Side-chain swaps in a nanobody against a Bacillales transposase family protein

The target, a transposase family protein from Bacillales (possibly one domain of it): MKNFEEEYNVFQDALEIPKPWYVFHNELAKEENTLHIYIEYQSGAEFSCPNCGKTGCKVHDIQDQDRTWRHLNFWQYKTILHARMPRVKCESCGKIRTVVIDWERPGAGF

The starting nanobody, numbered sequentially like the target and not by an antibody scheme: DVQLQASGGGSVQAGGSLRLSCVASQNISKFRPMGWYRQVPGSQRERVALISSVRTTYAGSVEGRFTISRDNAKNSIYLQMNNLKPEDSAVYYCRAFGLKSYWGQGTQVTVSS

Predicted starting complex, target first:
């Protein structure tokens, strides 16, 4: 079996999910009329500080519950993106902030 | 609404085996994905294995050594961990996926060299 980070995923490609993020599982739940797409980031990933823009900030912690976003339908199915969001601690400004992502639809958080 | 109870952790020498269990408080849909995660103090909780109705997948660091399985009649998933290494030491958590994620309480695995 491939590890999660090496598997090609058509939805990752189509949705243009950028590194360090990747899709690790997709589930077509027909009885719920929903396509679930589960996204996470590569181990050891670094992010920009949302407050001051400093690059290379390490992950401080991660929320246990997923955030969800509604995306365009996949045929008749609702598309729900899921990801646990990390916070980074910026050594420059001393703040702990949730990372900003650019692959979600603006204002689409559920 | 789903409560998950993980168990089976313990201490073992390197090269040994352990089997973790996770029991759900109600019937788990045969199509609900389930998984095992682990966390070393000071690090984020990382995914170890996932089981769905269509497949199983593993983190590269455990592939070939760990096996996830499911018994729907017992509302349970399992993680068989063979050839354990000190770097496998962590608190292990089970997770049920879906519109809402549910997490179990952790069970400690300690592998000594």
């Amino acid at each position: 079996m491939k590890n999660f980070e090496e598997e090609y995923n058509v939805f990752q490609d189509a949705l243009e999910i950028p590194k360090p993020w990747y899709v690790f599982h997709n589930e077509l739940a027909k009885e719920e009329n929903t396509l679930h797409i589960y996204i996470e980031y590569q181990s050891g990933a670094e992010f920009s500080c949302p407050n001051c823009g400093k690059t290379g900030c390490k992950v401080h912690d991660i929320q246990d519950q997923d955030r969800t976003w509604r995306h365009l339908n996949f045929w008749q199915y609702k598309t729900i993106l899921h990801a646990r969001m990390p916070r980074v601690k910026c050594e420059s400004c001393g703040k702990i902030r949730t990372v900003v992502i650019d692959w979600e639809r603006p204002g689409a958080g559920f | 609404d789903v409560q998950l109870q993980a168990s089976g952790g313990g201490s073992v020498q390197a090269g040994g085996s352990l089997r973790l269990s996770c029991v759900a408080s109600q019937n788990i849909s045969k199509f609900r994905p389930m998984g095992w995660y682990r966390q070393v103090p000071g690090s984020q909780r990382e995914r170890v294995a996932l089981i769905s109705s269509v497949r199983t997948t593993y983190a590269g660091s455990v592939e070939g050594r760990f096996t996830i399985s499911r018994d729907n009649a017992k509302n349970s998933i399992y993680l068989q961990m063979n050839n354990l290494k000190p770097e496998d030491s962590a608190v292990y958590y089970c997770r049920a996926f879906g519109l809402k994620s549910y997490w179990g309480q952790g069970t400690q695995v300690t592998v000594s060299s």

Every structure and binding outcome described here was computed, and none was measured.

The first candidate paired S52R with S53D in CDR2, which rendered the nanobody less potent at binding the target in the prediction. In the starting design, which served as the reference, both serines had grazed the target's Glu27, and Ser52 had also grazed its His25. Arginine might have paired with that glutamate, but it needed much more room than serine, and the new aspartate brought a negative charge toward an acidic residue. The candidate could not be placed with confidence, so either problem remained possible. Both serines stayed.

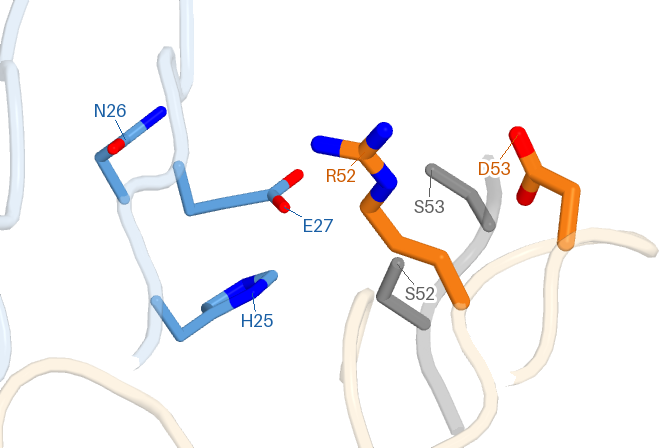
S52R and S53D near the target's His25, Asn26 and Glu27, with old side chains in gray, new ones in orange and target residues in blue. Here and below, any dashes link polar atoms that lie close in one sampled model; the text follows the consensus of the predictions, so the two can differ.

With S52Y and A59I, also in CDR2, the nanobody was predicted to associate far less readily than the reference. Ser52 had lain at the edge of the target's His25 and Glu27, and Ala59 had just reached its Phe4. Both swaps put a bulky side chain in place of a small one, and no reliable pose emerged. Crowding was a plausible cause, since a light contact does not imply spare room, but it could not be assigned to either position.

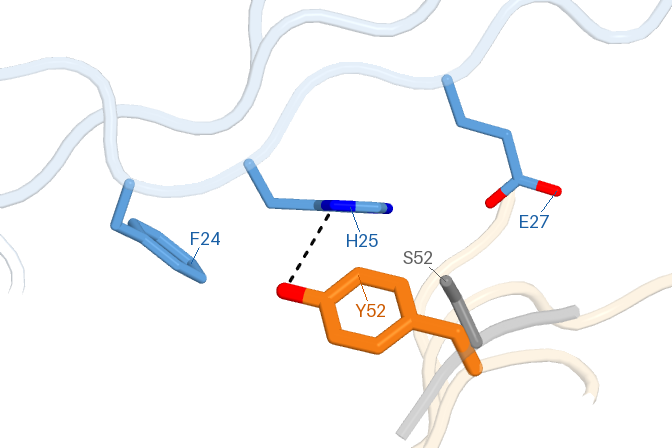
S52Y beside the target's Phe24, His25 and Glu27.

The candidate carrying F31K in CDR1 and S52L in CDR2, modelled with the target, was seemingly a much weaker binder. The nanobody's Phe31 had brushed the target's Glu27, so lysine offered a complementary charge, though at the cost of an aromatic ring. Leucine put a larger, nonpolar group near the target's His25 and Glu27. The complex was too uncertain to show what either did. Every larger residue at position 52 had accompanied a setback, which suggested a preference for a small one, although a second swap was always present.

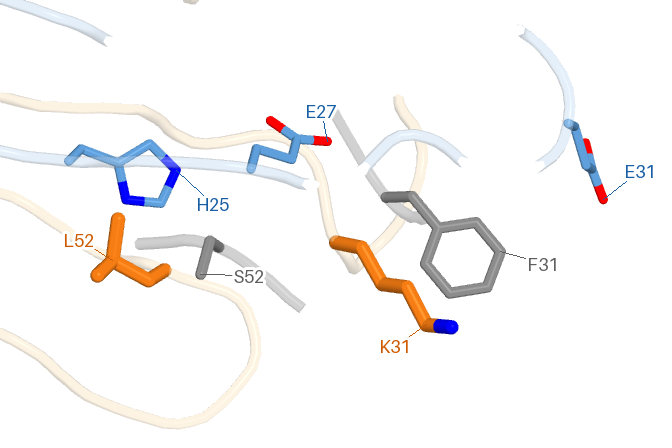
S52L and F31K with the target's His25, Glu27 and Glu31.

Next came L99Q in CDR3, and binding held roughly steady, per the model. Leu99 had only skimmed the target's His36, Thr68, Ile80 and His82, and the polar glutamine found no lasting partner. Elsewhere, the nanobody's Arg32 gained a backbone hydrogen bond with the target's Tyr38. The leucine apparently contributed little in this setting, or the new bond made up for its loss. The swap was not kept.

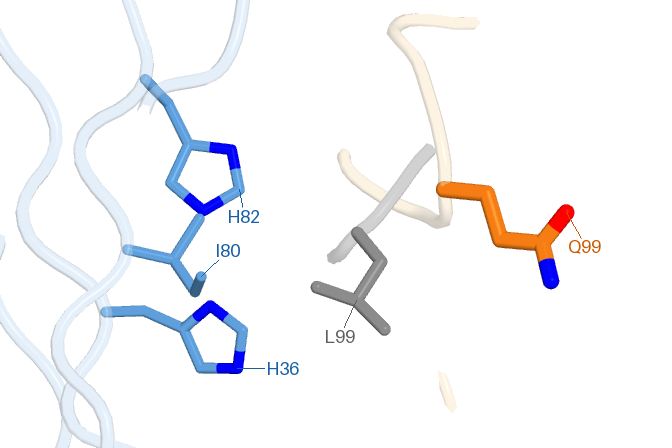
L99Q near the target's His36, Ile80 and His82.

L99E, at the same position, left the nanobody neither more nor less potent in the prediction. Like glutamine, glutamate gave up the leucine's faint contacts and formed no steady ones of its own. The backbone hydrogen bond between the nanobody's Arg32 and the target's Tyr38 appeared again, while the nanobody's Leu50 stopped packing against the target's His25. That even a charge was tolerated suggested that position 99 was fairly exposed. The reference was unchanged.

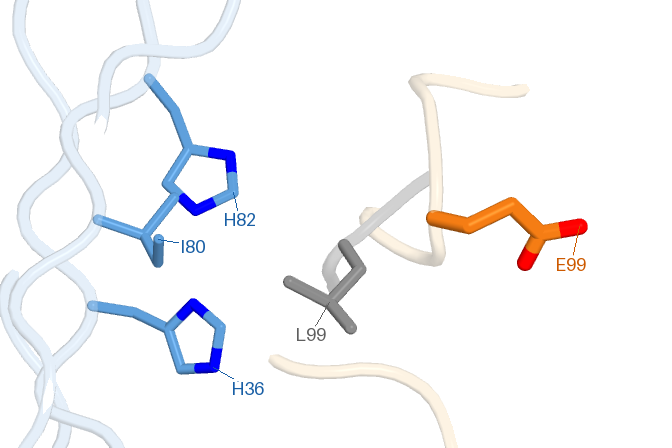
L99E near the target's His36, Ile80 and His82.

The L50Y candidate, altered in CDR2, was computed to associate far less readily than the reference. Leu50 had rested against Phe24 and His25, neighbours on a target strand, and with tyrosine there was no trustworthy pose. Because this swap came alone, the loss could be traced to one position. An aromatic patch does not always welcome another ring: the long, rigid tyrosine probably failed to fit a space that suited the compact, branched leucine.

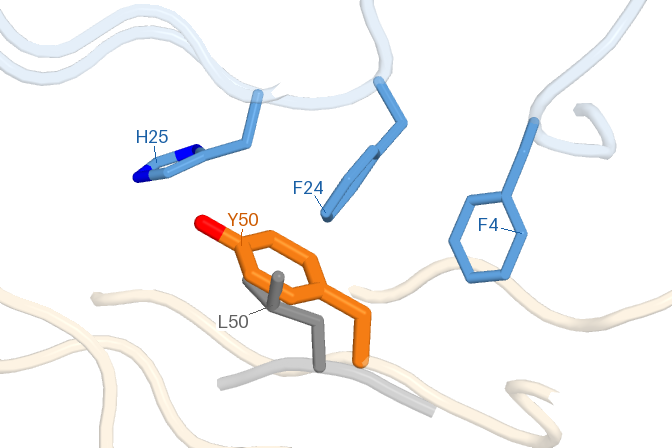
L50Y with the target's Phe4, Phe24 and His25.

Modelled with the target, the CDR3 candidate R95M appeared to be a much weaker binder. Arg95 had formed a salt bridge with the target's Asp66 while lying close to the target's Arg84, a like charge. Methionine kept a long, flexible side chain and removed that repulsion, but it could not form the salt bridge, and the model no longer settled on a complex. The attraction to Asp66 seemed to be worth more than any relief from Arg84, so the arginine stayed.

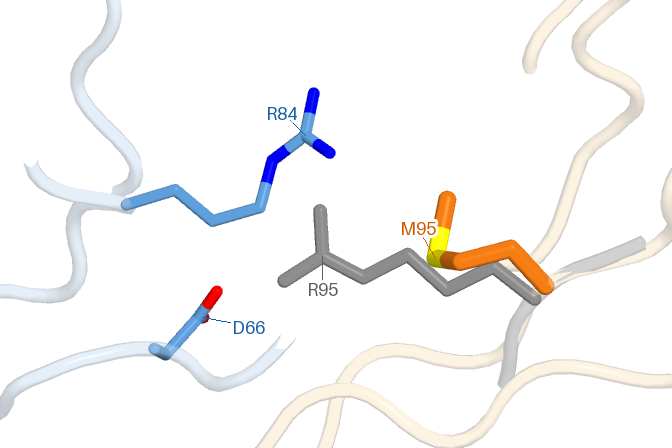
R95M with the target's Asp66 and Arg84.

T56L and A59Y were tried together in CDR2, and predicted binding dropped. Thr56 had made no persistent contact with the target, while Ala59 had lightly touched its Phe4. Tyrosine might have stacked against that ring, but no dependable pose was found. As with the earlier isoleucine, enlarging position 59 coincided with a loss, which hinted at limited room, although the leucine at 56 could also have been responsible. Neither swap was adopted.

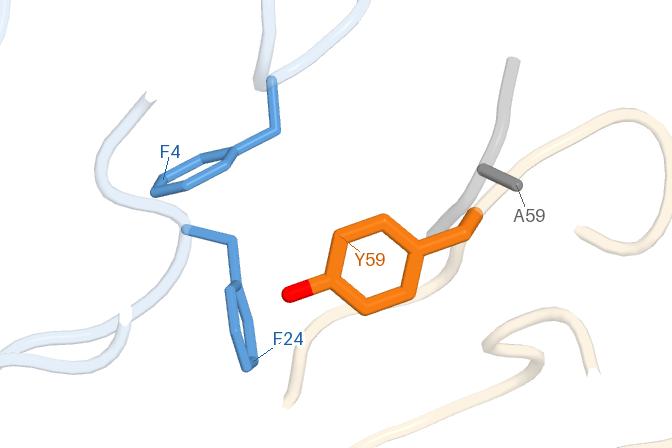
A59Y near the target's Phe4 and Phe24.

Y58I, in CDR2, made the nanobody neither more nor less potent in the model. Tyr58 had made only glancing contact with the target's Phe4, and isoleucine packed against the target's Met1 instead. Two nonpolar side chains are a reasonable match, but a residue at the end of a chain is often mobile and may offer little to hold. The new contact brought no clear benefit, and the starting design remained the reference.

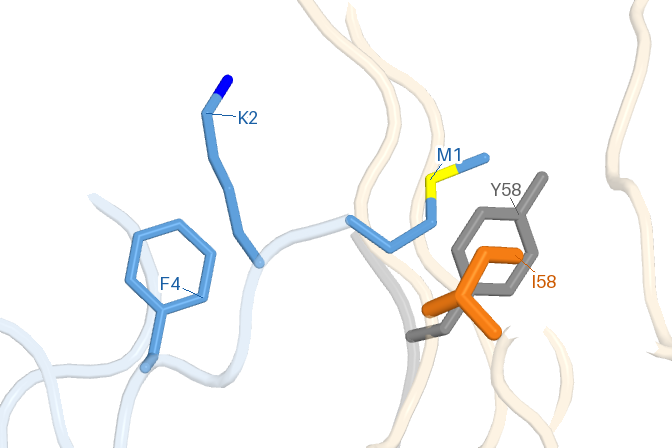
Y58I with the target's Met1, Lys2 and Phe4.

With P33Q in CDR1, the nanobody was expected to associate far less readily. Pro33 had packed against the target's His25, and the glutamine candidate had no well-defined position on the target. Proline supplies a compact nonpolar ring and also restricts the backbone. A longer, flexible, polar residue may have spoiled the fit against the histidine, the shape of the loop, or both. The proline was retained.

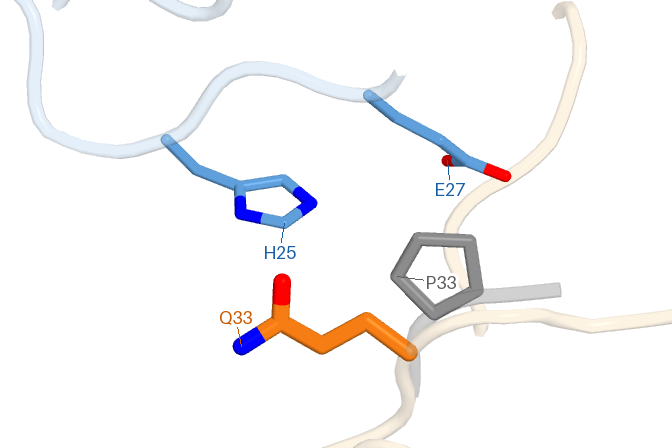
P33Q beside the target's His25 and Glu27.

The candidate combining V54S in CDR2 with F97L in CDR3 was, as modelled, seemingly a stronger binder. Position 54 had no steady contact with the target as either valine or serine. Leu97 packed against the target's Phe24 and Tyr38, just as Phe97 had, so that contact did not require an aromatic ring. Leucine may have fitted more comfortably, or serine may have suited the loop better, but the contacts did not explain the gain. Both swaps were carried into a new reference.

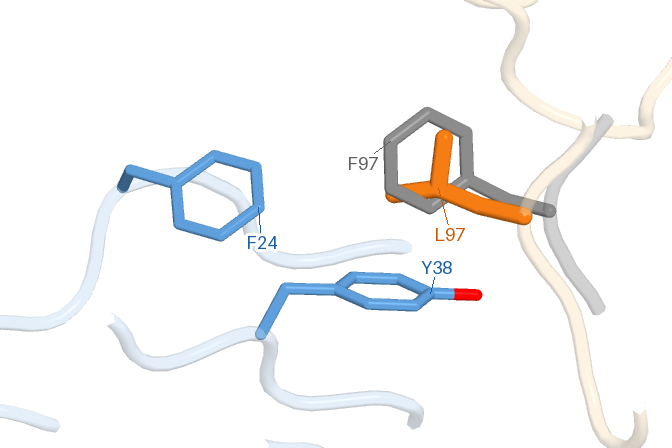
F97L against the target's Phe24 and Tyr38.

Y58A was tried on this new reference, and binding stayed about level, per the model. Here the nanobody's Tyr58 had grazed the target's Asn3, while alanine packed against its Met1, as isoleucine had. Since tyrosine, isoleucine and alanine differ widely in size, this side chain seemed to matter little to the interface. The tyrosine was left in place.

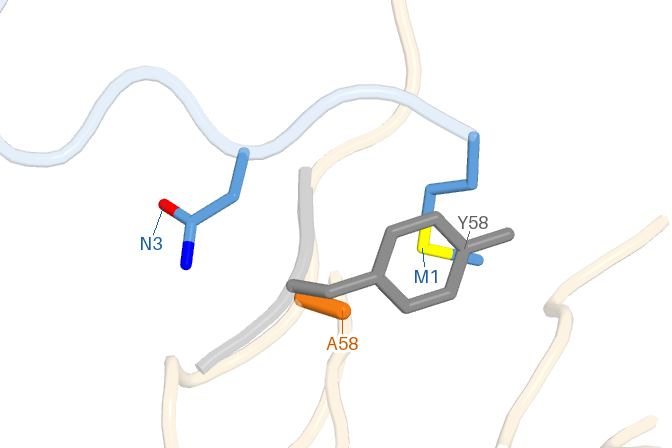
Y58A near the target's Met1 and Asn3.

L99K and S101R, both in CDR3, together rendered the nanobody far less potent in the prediction. In the reference, Leu99 now packed against the target's His36, and Ser101 lay lightly along its Asp64, Gln65 and Asp66. Positive charges might have seemed a good match for those aspartates, yet no credible pose resulted. The long side chains may have crowded the site, or added too much positive charge near the nanobody's Arg95 and the target's Arg84. Their effects could not be separated, and both were dropped.

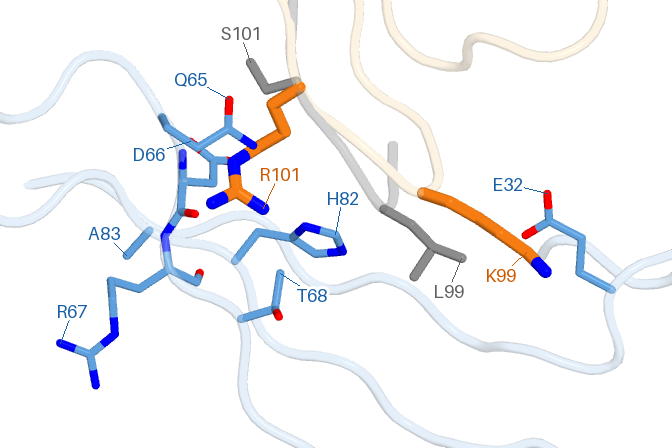
L99K and S101R, laid onto the reference's pose, with the target's Glu32, Gln65, Asp66, Arg67, Thr68, His82 and Ala83.

With R55K in CDR2 and S101D in CDR3, the nanobody was predicted to associate more readily than the reference. Arg55 had formed a salt bridge with the target's Glu7, whereas lysine merely brushed its His25. Asp101 replaced the serine's light contacts with a negative charge close to the target's Asp66. In the framework, the nanobody's Arg45 gained packing against the target's Asp64, and Trp103 lost its packing against the target's Arg84. A lost salt bridge and a new like-charge pairing would ordinarily count against a design, so the contacts did not account for the result, and neither swap could be credited alone. The pair joined the reference.

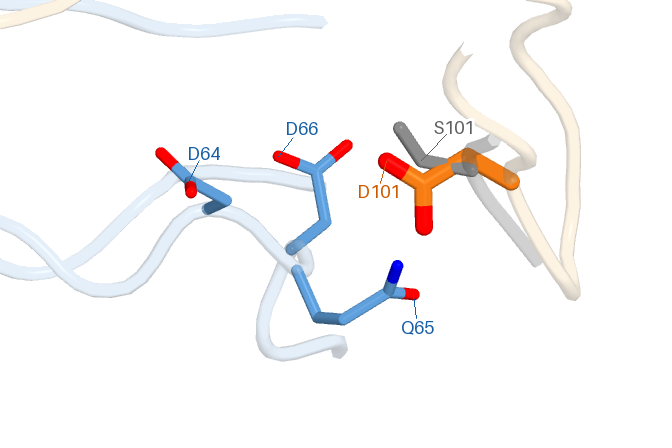
S101D beside the target's Asp64, Gln65 and Asp66.

L99Q was then made on this updated background, and the modelled candidate was seemingly a stronger binder. Leu99 had been packing against the target's His36 and Ile80, while glutamine lay against Glu32, an acidic helix residue better suited to a polar neighbour. Contacts seen in the starting design also returned: the nanobody's Arg47 and Thr57 packed against the target's Phe4, and Arg47 hydrogen-bonded to its Tyr22. The swap may have let the whole nanobody sit differently. It had been neutral earlier, so its value evidently depended on the surrounding sequence. This candidate became the reference.

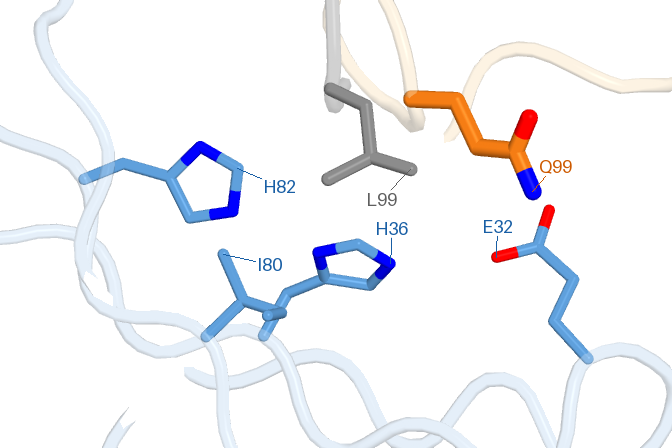
L99Q with the target's Glu32, His36, Ile80 and His82.

P33K in CDR1 was tried with L97I in CDR3, and binding fell steeply, per the model. Pro33 had packed against the target's His25 and Tyr38, and Leu97 against the same tyrosine, so both swaps disturbed one patch. The candidate could not be positioned reliably. Losing the proline was a likely cause, given the earlier result with glutamine, but isoleucine branches closer to the backbone than leucine and may also have fitted poorly. The reference stood.

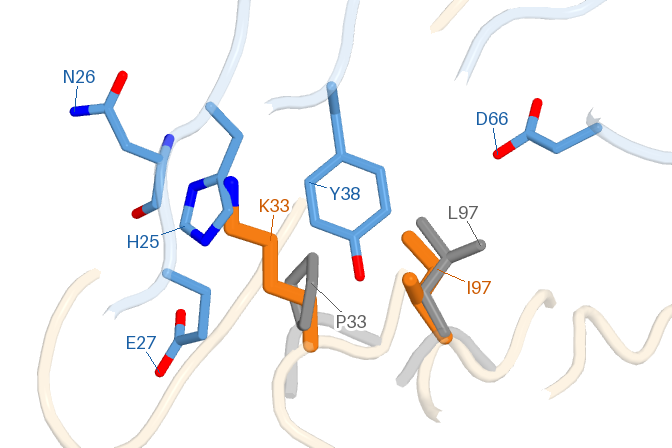
P33K and L97I, laid onto the reference's pose, with the target's His25, Asn26, Glu27, Tyr38 and Asp66.

The best design overall carried V54S, R55K, F97L, L99Q and S101D: DVQLQASGGGSVQAGGSLRLSCVASQNISKFRPMGWYRQVPGSQRERVALISSSKTTYAGSVEGRFTISRDNAKNSIYLQMNNLKPEDSAVYYCRALGQKDYWGQGTQVTVSS

It was predicted to bind far better than the starting nanobody, with moderate confidence in the modelled interface.

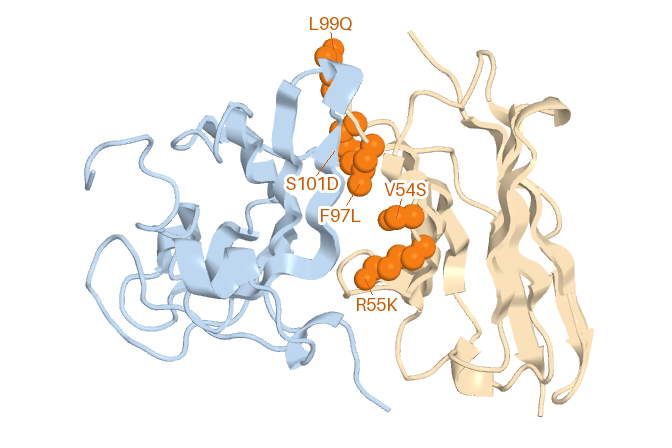
The whole final complex, with the target in pale blue, the nanobody in pale orange and the side chains that differ from the start as orange spheres.

Taken together, the predictions favored compact nonpolar side chains against the target's aromatic surface: the nanobody's Pro33 on His25 and Tyr38, Leu50 on Phe4, Phe24 and His25, and Leu97 on Tyr38. Along the target's Asp64 to Asp66 loop they favored charged and hydrogen-bonding partners, with salt bridges from the nanobody's Arg95 to Asp66 and Arg45 to Asp64, and hydrogen bonds from Trp103 and Asp101 to the loop's backbone. In the final model, the nanobody's Arg32 also paired with the target's Glu27 and Glu31, Arg47 held Phe4, Phe24 and Tyr22, and Gln44 met Tyr41 and Ile62, though these three positions were never varied.

At the nanobody's position 99, the predictions favored glutamine once the other retained swaps were present, while position 58 tolerated very different sizes. They argued most clearly against tyrosine at 50, glutamine at 33 and trading Arg95 for an uncharged methionine. On the weaker evidence of paired swaps, they also favored keeping positions 52 and 59 small and avoiding long positive side chains at 99 and 101 together.